Student: What surface of this bacterial anti-anti-sigma factor does the minibinder cover?

Tutor: A largely nonpolar helix, the loops flanking it and a neighboring strand. Every structure and binding verdict here is computed from a model, not measured.

Student: The target is MDRVPILRLQDYLLVTIQVELHDQLAVTLQDDLTQTLSRTHASGVLIDISALEIVDSFIGRTLAHIAAMARVMDANTVIVGMRPAVAITLVELGMTLDGINTALNVDKGMALLRDLGSEGLETDDA

The starting binder, our first incumbent, is MISKEELEEMLDEILDELEERGNEEYAIKLIAKFREALAQYLEDNGKDKKSIEKGIKFFEKILEAQ

Modelled complex:
């Protein structure tokens, strides 16, 4: 059975979405990610979609479901590597991925996750 | 009438300039043109003002994240 690999990167998980994320693969990924988040207590999820040239409503919904699940488990999600054509298509579909962060690449995504993890310190209770 | 391909090319150029960080002034000019082109494109495709605002905000977040 095909699986999308989930890699550990510091306190974050890295998922690379290759071509064609069909129904079974998407379900398996969501289950695997839930279990890995629970086991590792990772504070962030990086989703690299740089290999996606085309996006549809199924892929958009899958990304939203992953982010929502991660948020329930106290993990922030950052999508990285989004191609211009994909970004424009998401806007056309009305899938602006509210509440999900984006960054240019993995390095920038990790920096963003670090900043988000320090958000409690930035909000000063004074 | 601006095409989707033209928007893709503009955004691709903006991202290249931001990644290199070498021509910030040029990138700022391209972003302003892209914002106008995107708004017109979405309006031409039947999107209402609320949807257009959300789309522009989406791209502003992407571009700010570098």
């Amino acid at each position: 059975m095909d699986r999308v690999p989930i890699l550990r990167l510091q306190d974050y998980l890295l998922v690379t979405i290759q071509v064609e994320l069909h129904d079974q693969l998407a379900v398996t990924l969501q289950d695997d990610l839930t279990q890995t988040l629970s086991r590792t207590h990772a504070s962030g999820v990086l989703i690299d979609i740089s290999a996606l040239e085309i996006v549809d409503s199924f892929i958009g919904r899958t990304l939203a479901h992953i982010a929502a699940m991660a948020r329930v488990m106290d993990a922030n999600t950052v999508i990285v590597g989004m191609r211009p054509a994909v970004a424009i298509t998401l806007v056309e579909l009305g899938m602006t991925l509210d509440g999900i962060n984006t960054a240019l690449n993995v390095d920038k995504g990790m920096a963003l996750l670090r900043d988000l993890g320090s958000e409690g310190l930035e909000t000063d209770d004074a | 009438m601006i095409s989707k391909e033209e928007l893709e090319e503009m955004l691709d150029e903006i991202l290249d300039e931001l990644e290199e960080r070498g021509n910030e002034e040029y990138a700022i000019k391209l972003i302003a043109k892209f914002r106008e082109a995107l708004a017109q494109y979405l309006e031409d495709n039947g999107k209402d003002k609320k949807s257009i605002e959300k789309g522009i905000k989406f791209f502003e977040k992407i571009l700010e994240a570098q």

Binder Tyr41, in helix 2, packs against target Glu92 and hydrogen-bonds to it. Estimate how Y41L affects binding.

Tutor: It likely impairs binding. Leucine still touches Glu92 but has no hydroxyl, and the lost hydrogen bond probably explains the drop.

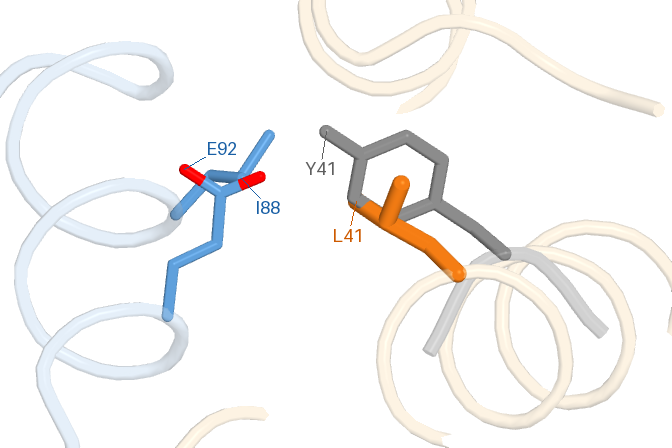
Y41L near target Ile88 and Glu92, with the old side chain gray, the new one orange and target residues blue. Only one of the repeated predictions is pictured each time, with dashes for its possible hydrogen bonds; the text counts only contacts that most of the models share.

Student: Binder Glu8, in helix 1, touches target Ala85 and Ile88; Phe58, in helix 3, touches target Met82, Ala87, Val91 and Thr96. Does E8Q/F58W improve affinity?

Tutor: No, predicted affinity drops. Glutamine adds target Pro84, while tryptophan adds Leu90, Leu97 and a hydrogen bond to Thr96's backbone. These gains leave the decline unexplained.

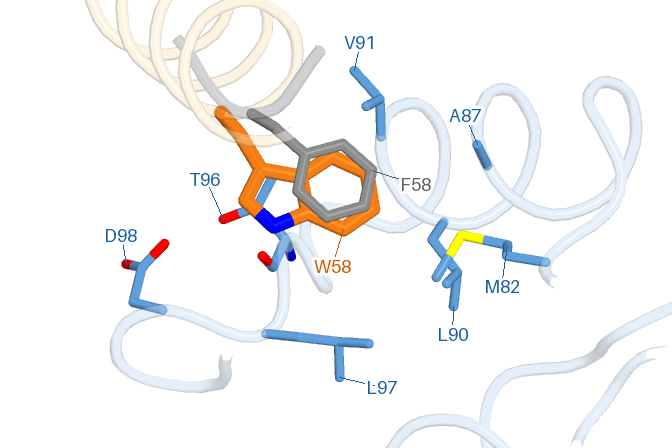
F58W among target Met82, Leu90, Val91, Thr96 and Leu97.

Student: Binder Leu15, in helix 1, rests on target Pro84 and Leu104. What happens with L15F?

Tutor: Predicted affinity rises, making this the incumbent. The ring keeps both partners, plausibly covering them more fully, and binder Glu19 gains a hydrogen bond to target Asn105.

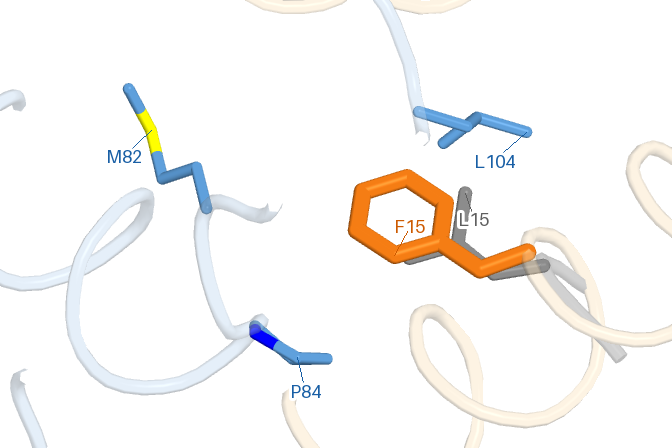
L15F beside target Pro84 and Leu104.

Student: Binder loop residue Lys47 touches target Glu92 and hydrogen-bonds to its backbone. Is K47H stronger, weaker or unchanged?

Tutor: Unchanged in the model, so the incumbent stays. Histidine keeps the packing without the bond, suggesting that bond is dispensable.

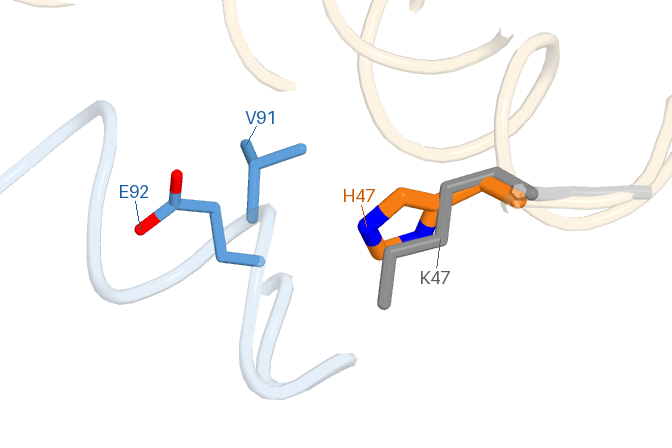
K47H near target Val91 and Glu92.

Student: Estimate the effect of E8I alone, where the binder's glutamate meets target Ala85 and Ile88.

Tutor: It likely maintains binding and isn't kept. Isoleucine suits the same nonpolar partners, though binder Glu19 loses its bond to target Asn105.

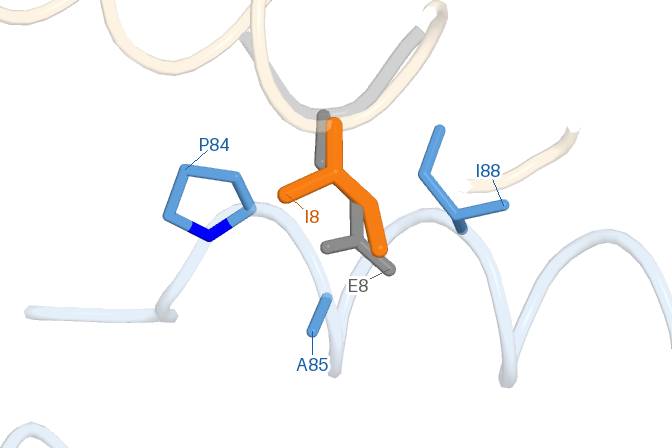
E8I beside target Ala85 and Ile88.

Student: Besides the binder's Glu8 and Phe58 contacts, its Leu11 touches target Pro84, and its Phe59 touches target Ala87, Ile88 and Val91. Does E8Y/L11I/F58Y/F59M help?

Tutor: No, predicted affinity drops sharply. No reliable pose emerges, so the cause among the four mutations stays unknown.

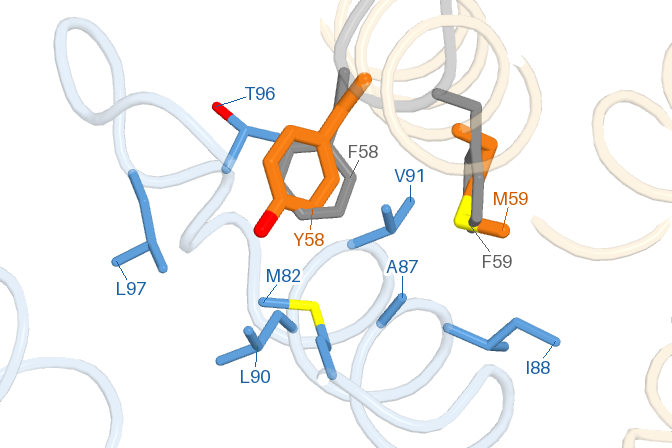
F58Y/F59M near target Met82, Ala87, Ile88 and Val91.

Student: Binder Leu42, in helix 2, shares target Val91 with binder Phe59. What does L42F/F59L do?

Tutor: Modeled affinity falls steeply. Phe42 adds target Glu92, while Leu59 loses target Ile88. Moving the ring may disturb the packing around Val91, but neither mutation is isolated.

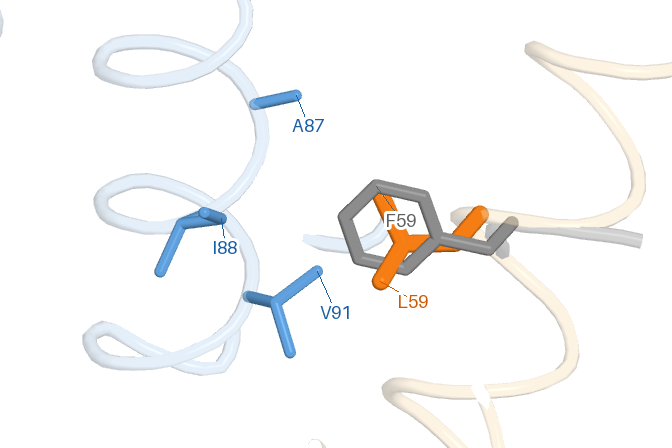
F59L facing target Ala87, Ile88 and Val91.

Student: Binder Lys61, in helix 3, hydrogen-bonds to target Ile100's backbone. How would you classify K61R?

Tutor: No predicted change, so it isn't adopted. Arginine instead bonds to the backbone of target Thr96 and Leu97 and forms a salt bridge with Asp98. The cost of shedding water may offset these gains.

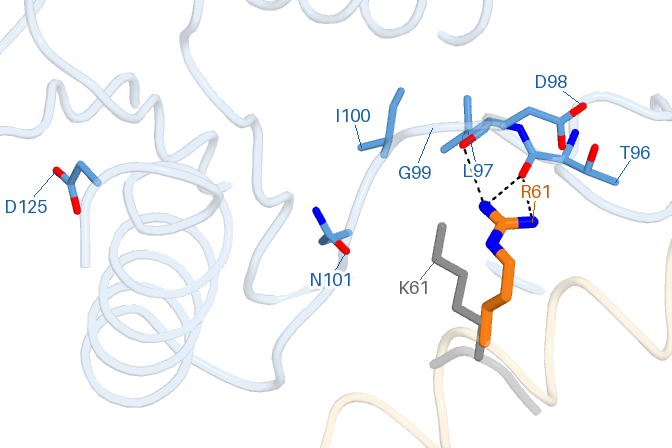
K61R near target Thr96, Leu97, Asp98 and Ile100.

Student: Binder Leu7 grazes target Ile88, Glu19 bonds to target Asn105, Lys61 to target Ile100, and Ile62 touches target Thr102. Estimate L7I/E19W/K61R/I62H.

Tutor: It likely impairs binding. Ile7 packs against Ile88, Arg61 pairs with target Asp98, and His62 bonds to Thr102 and touches target Met82. Trp19 trades the Asn105 bond for target Leu104. That trade, or partly burying polar histidine, could be costly.

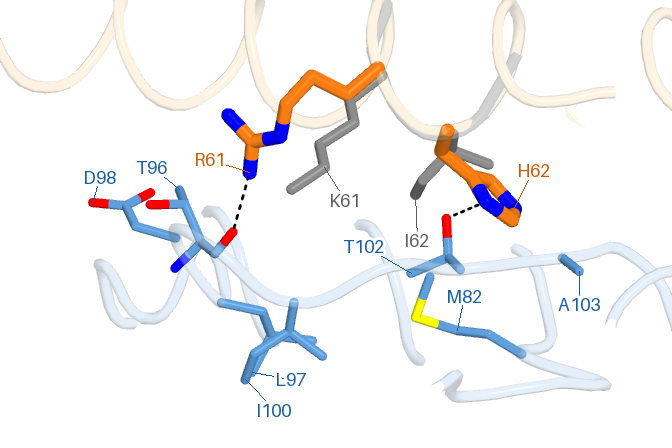
K61R/I62H near target Met82, Thr96, Asp98 and Thr102.

Student: Binder Leu18 makes a backbone hydrogen bond to target Lys108, and Glu8 still meets target Ala85 and Ile88. Does E8W/L18F raise affinity?

Tutor: No, the prediction is far weaker, with no trustworthy pose. Tryptophan might crowd the target helix, though its effect is inseparable from L18F's.

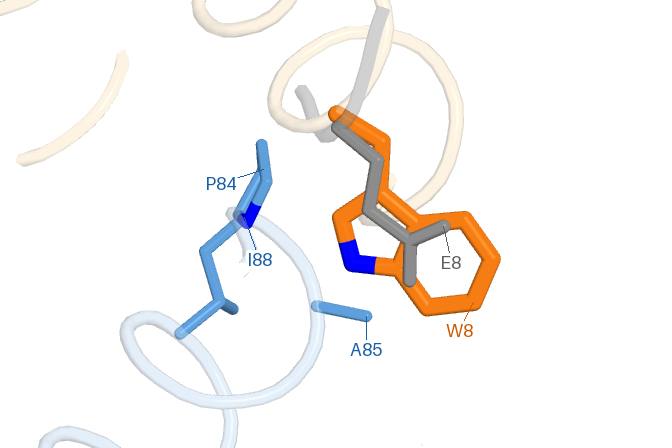
E8W near target Pro84, Ala85 and Ile88.

Student: Binder Leu7 and Glu8 border target Ile88, Phe15 covers target Pro84 and Leu104, and Tyr41 bonds to target Glu92. What follows from L7N/E8Q/F15N/Y41F?

Tutor: Predicted affinity plunges, and the binder's placement becomes uncertain. Removing two greasy side chains and tyrosine's hydroxyl together is a plausible cause.

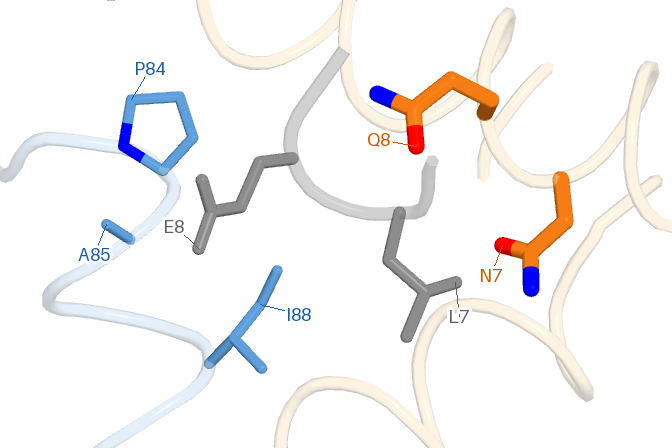
E8Q/L7N laid onto the incumbent's pose, near target Pro84, Ala85 and Ile88.

Student: Binder Glu19 and Lys61 hydrogen-bond to target Asn105 and Ile100, respectively. Is E19Y/K61T stronger, weaker or unchanged?

Tutor: Much weaker, by prediction. Both bonds vanish, and short Thr61 only brushes target Thr102. Tyr19 settles on target Leu104, perhaps displacing binder Phe15, which loses that contact.

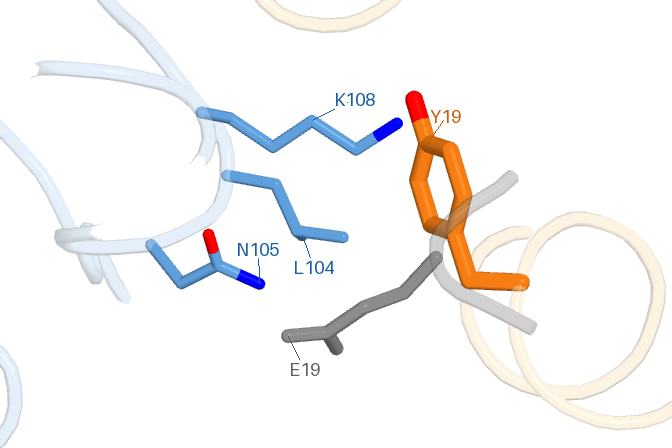
E19Y near target Leu104, Asn105 and Lys108.

Student: Estimate the effect of F15I, replacing the binder's ring on target Pro84 and Leu104.

Tutor: It likely impairs binding. Isoleucine scarcely reaches either partner. Since leucine also trails phenylalanine, this site seems to reward a long, broad nonpolar side chain.

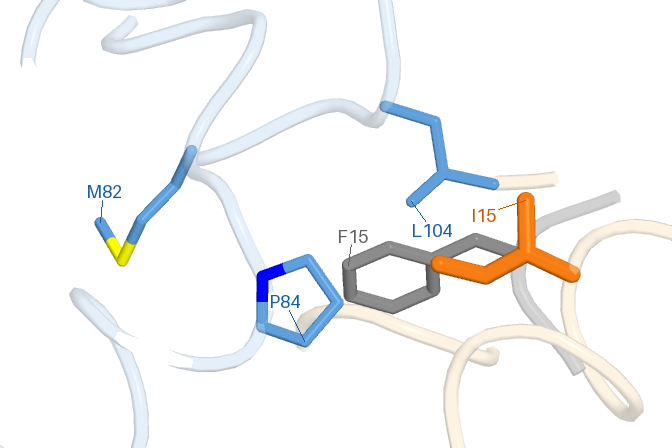
F15I beside target Pro84 and Leu104.

Student: Binder Lys47 and Lys61 bond to the target's backbone, Lys54 pairs with target Asp98, and Phe59 covers target Ala87, Ile88 and Val91. Does K47H/K54R/F59I/K61R improve affinity?

Tutor: Yes, predicted affinity improves, and all four carry forward. Arg61 bonds to the backbone of target Thr96, Leu97 and Ile100 and takes over Asp98. Arg54 bonds to Thr96, His47 touches target Glu92, and Ile59 keeps only Val91. K47H and K61R are neutral alone, so the gain presumably needs the other mutations or the combination.

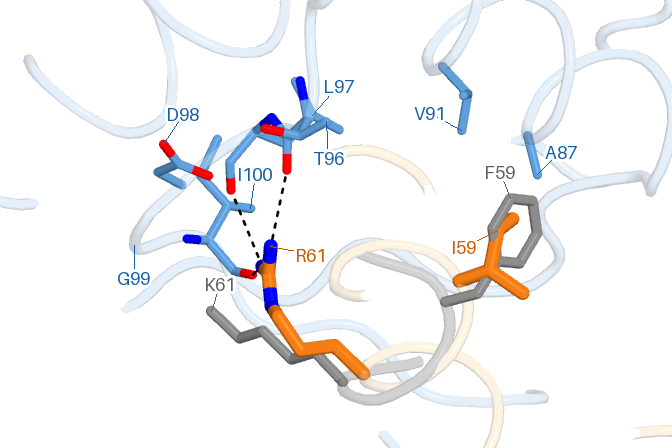
K61R/F59I near target Val91, Thr96, Leu97, Asp98 and Ile100.

Student: Binder Glu8 now touches target Pro84, Ala85 and Ile88, while Ala65, beyond helix 3, skims target Thr102. What happens with E8I/A65G?

Tutor: Modeled affinity rises, giving a new incumbent. Ile8 covers Ala85 and Ile88, and binder Arg61 and Ile62 gain backbone hydrogen bonds with Thr102. Glycine may let the chain settle closer, but E8I's earlier neutrality comes from a different background, so credit remains uncertain.

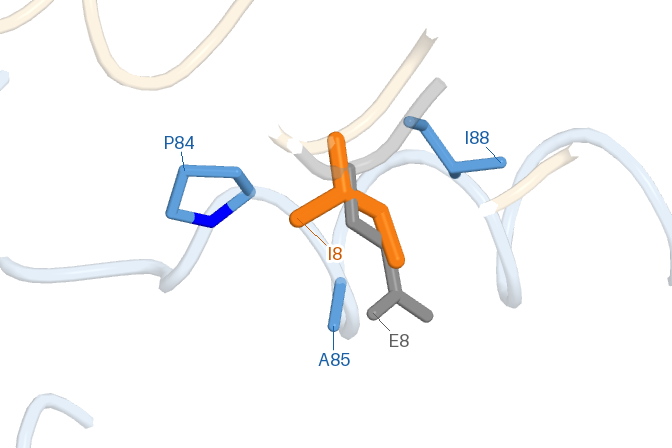
E8I against target Ala85 and Ile88.

Student: Binder Glu19 touches target Leu104 and bonds to Asn105; Phe58 nestles among target Met82, Leu90, Val91, Thr96 and Leu97. How would you classify E19R/F58R?

Tutor: A weaker predicted binder. Arg19 loses Asn105. Arg58 gives up most of the packing and bonds to the target loop's backbone, apparently displacing binder Arg61, which loses Thr96, Leu97 and Asp98.

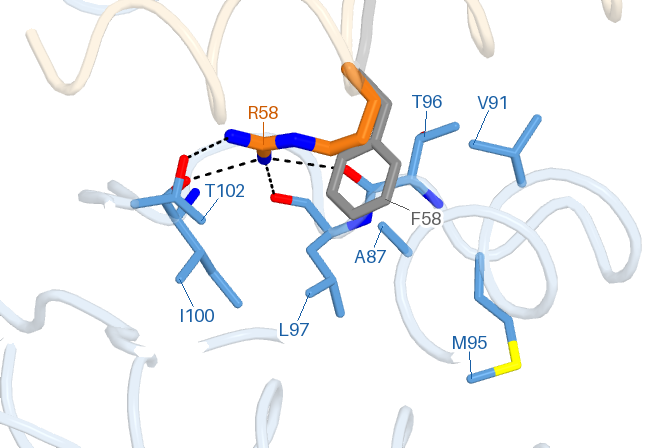
F58R near target Val91, Thr96, Leu97 and Ile100.

Student: Binder Leu18, in helix 1, now rests on target Leu104. Estimate L18W.

Tutor: It likely maintains binding, so leucine stays. Tryptophan keeps the same partner, and its extra bulk may simply face solvent.

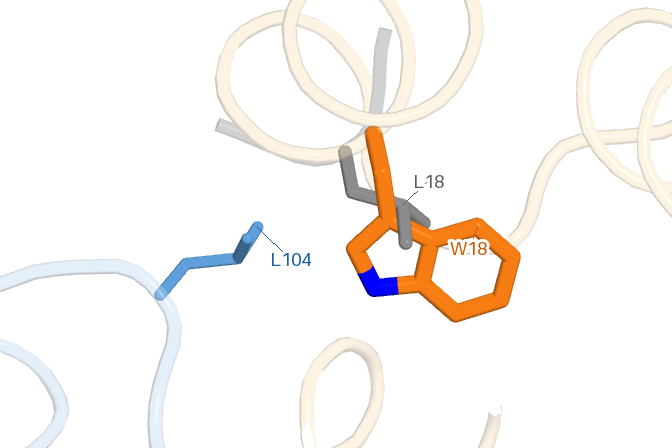
L18W beside target Leu104.

Student: Binder Leu11 touches target Pro84 and Ile88, and Asp12 touches Pro84. Does L11F/D12E increase affinity?

Tutor: No, predicted affinity drops. Glu12 keeps Pro84 and Phe11 adds target Ala87, but the backbone bonds from binder Arg61 and Ile62 to target Thr102 disappear. The added bulk may shift the binder.

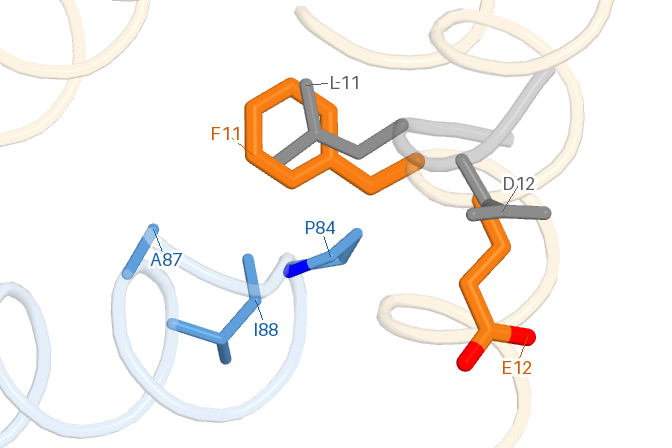
L11F/D12E near target Pro84, Ala87 and Ile88.

Student: Binder Glu19 bonds to target Asn105, Phe58 fills its nonpolar pocket, Arg61 grips the loop around target Asp98, and Ile62 touches target Met82 and Thr102. What does E19D/F58Y/R61K/I62V do?

Tutor: Expected affinity falls, and the incumbent stays. Asp19, Lys61 and Val62 make only glancing contacts, probably from reduced reach, and Tyr58 loses target Met82 and Val91.

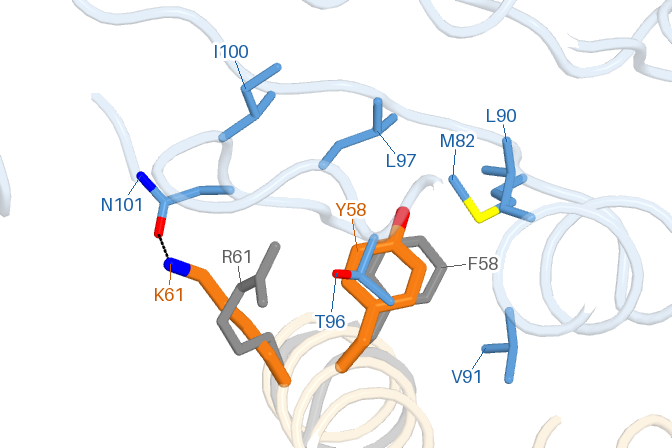
F58Y/R61K near target Met82, Val91, Thr96, Leu97 and Ile100.

Student: Which design comes out best?

Tutor: The one carrying E8I/L15F/K47H/K54R/F59I/K61R/A65G, predicted to bind far better than the start: MISKEELIEMLDEIFDELEERGNEEYAIKLIAKFREALAQYLEDNGHDKKSIERGIKFIERILEGQ

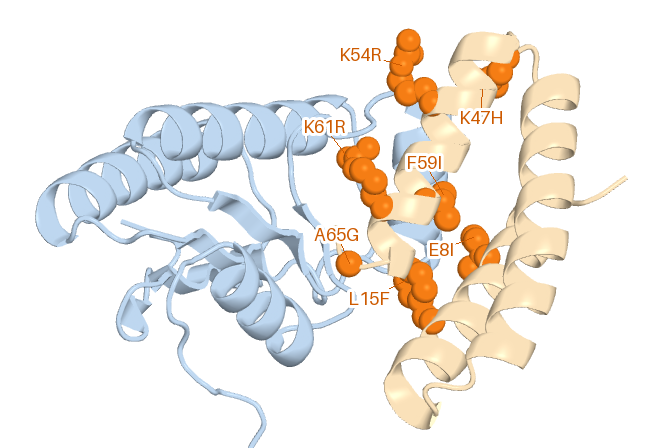
The final complex, target pale blue and binder pale orange, with changed side chains as orange spheres.

Student: What does this target want from a binder?

Tutor: The predictions favor well-fitted nonpolar packing edged by hydrogen bonds. The clearest preferences are binder Phe15 across target Pro84 and Leu104, and binder Tyr41 bonding to target Glu92. Binder Phe58 occupies the pocket by target Met82 and Val91, and every variant replacing it fares worse, though always with other mutations.

Aliphatic side chains suit binder positions 8, 11, 42, 59 and 62 in the best design. Around them, binder Lys4 pairs with target Glu92, Glu19 reaches target Asn105, and Arg61 holds the Asp98 loop, while Gly65 may ease the approach to target Thr102.

The predictions argue against shrinking binder position 15 or removing the tyrosine at 41 and, less firmly, against large rings at 8, 11 and 19. Extra contacts alone do not ensure better predicted binding.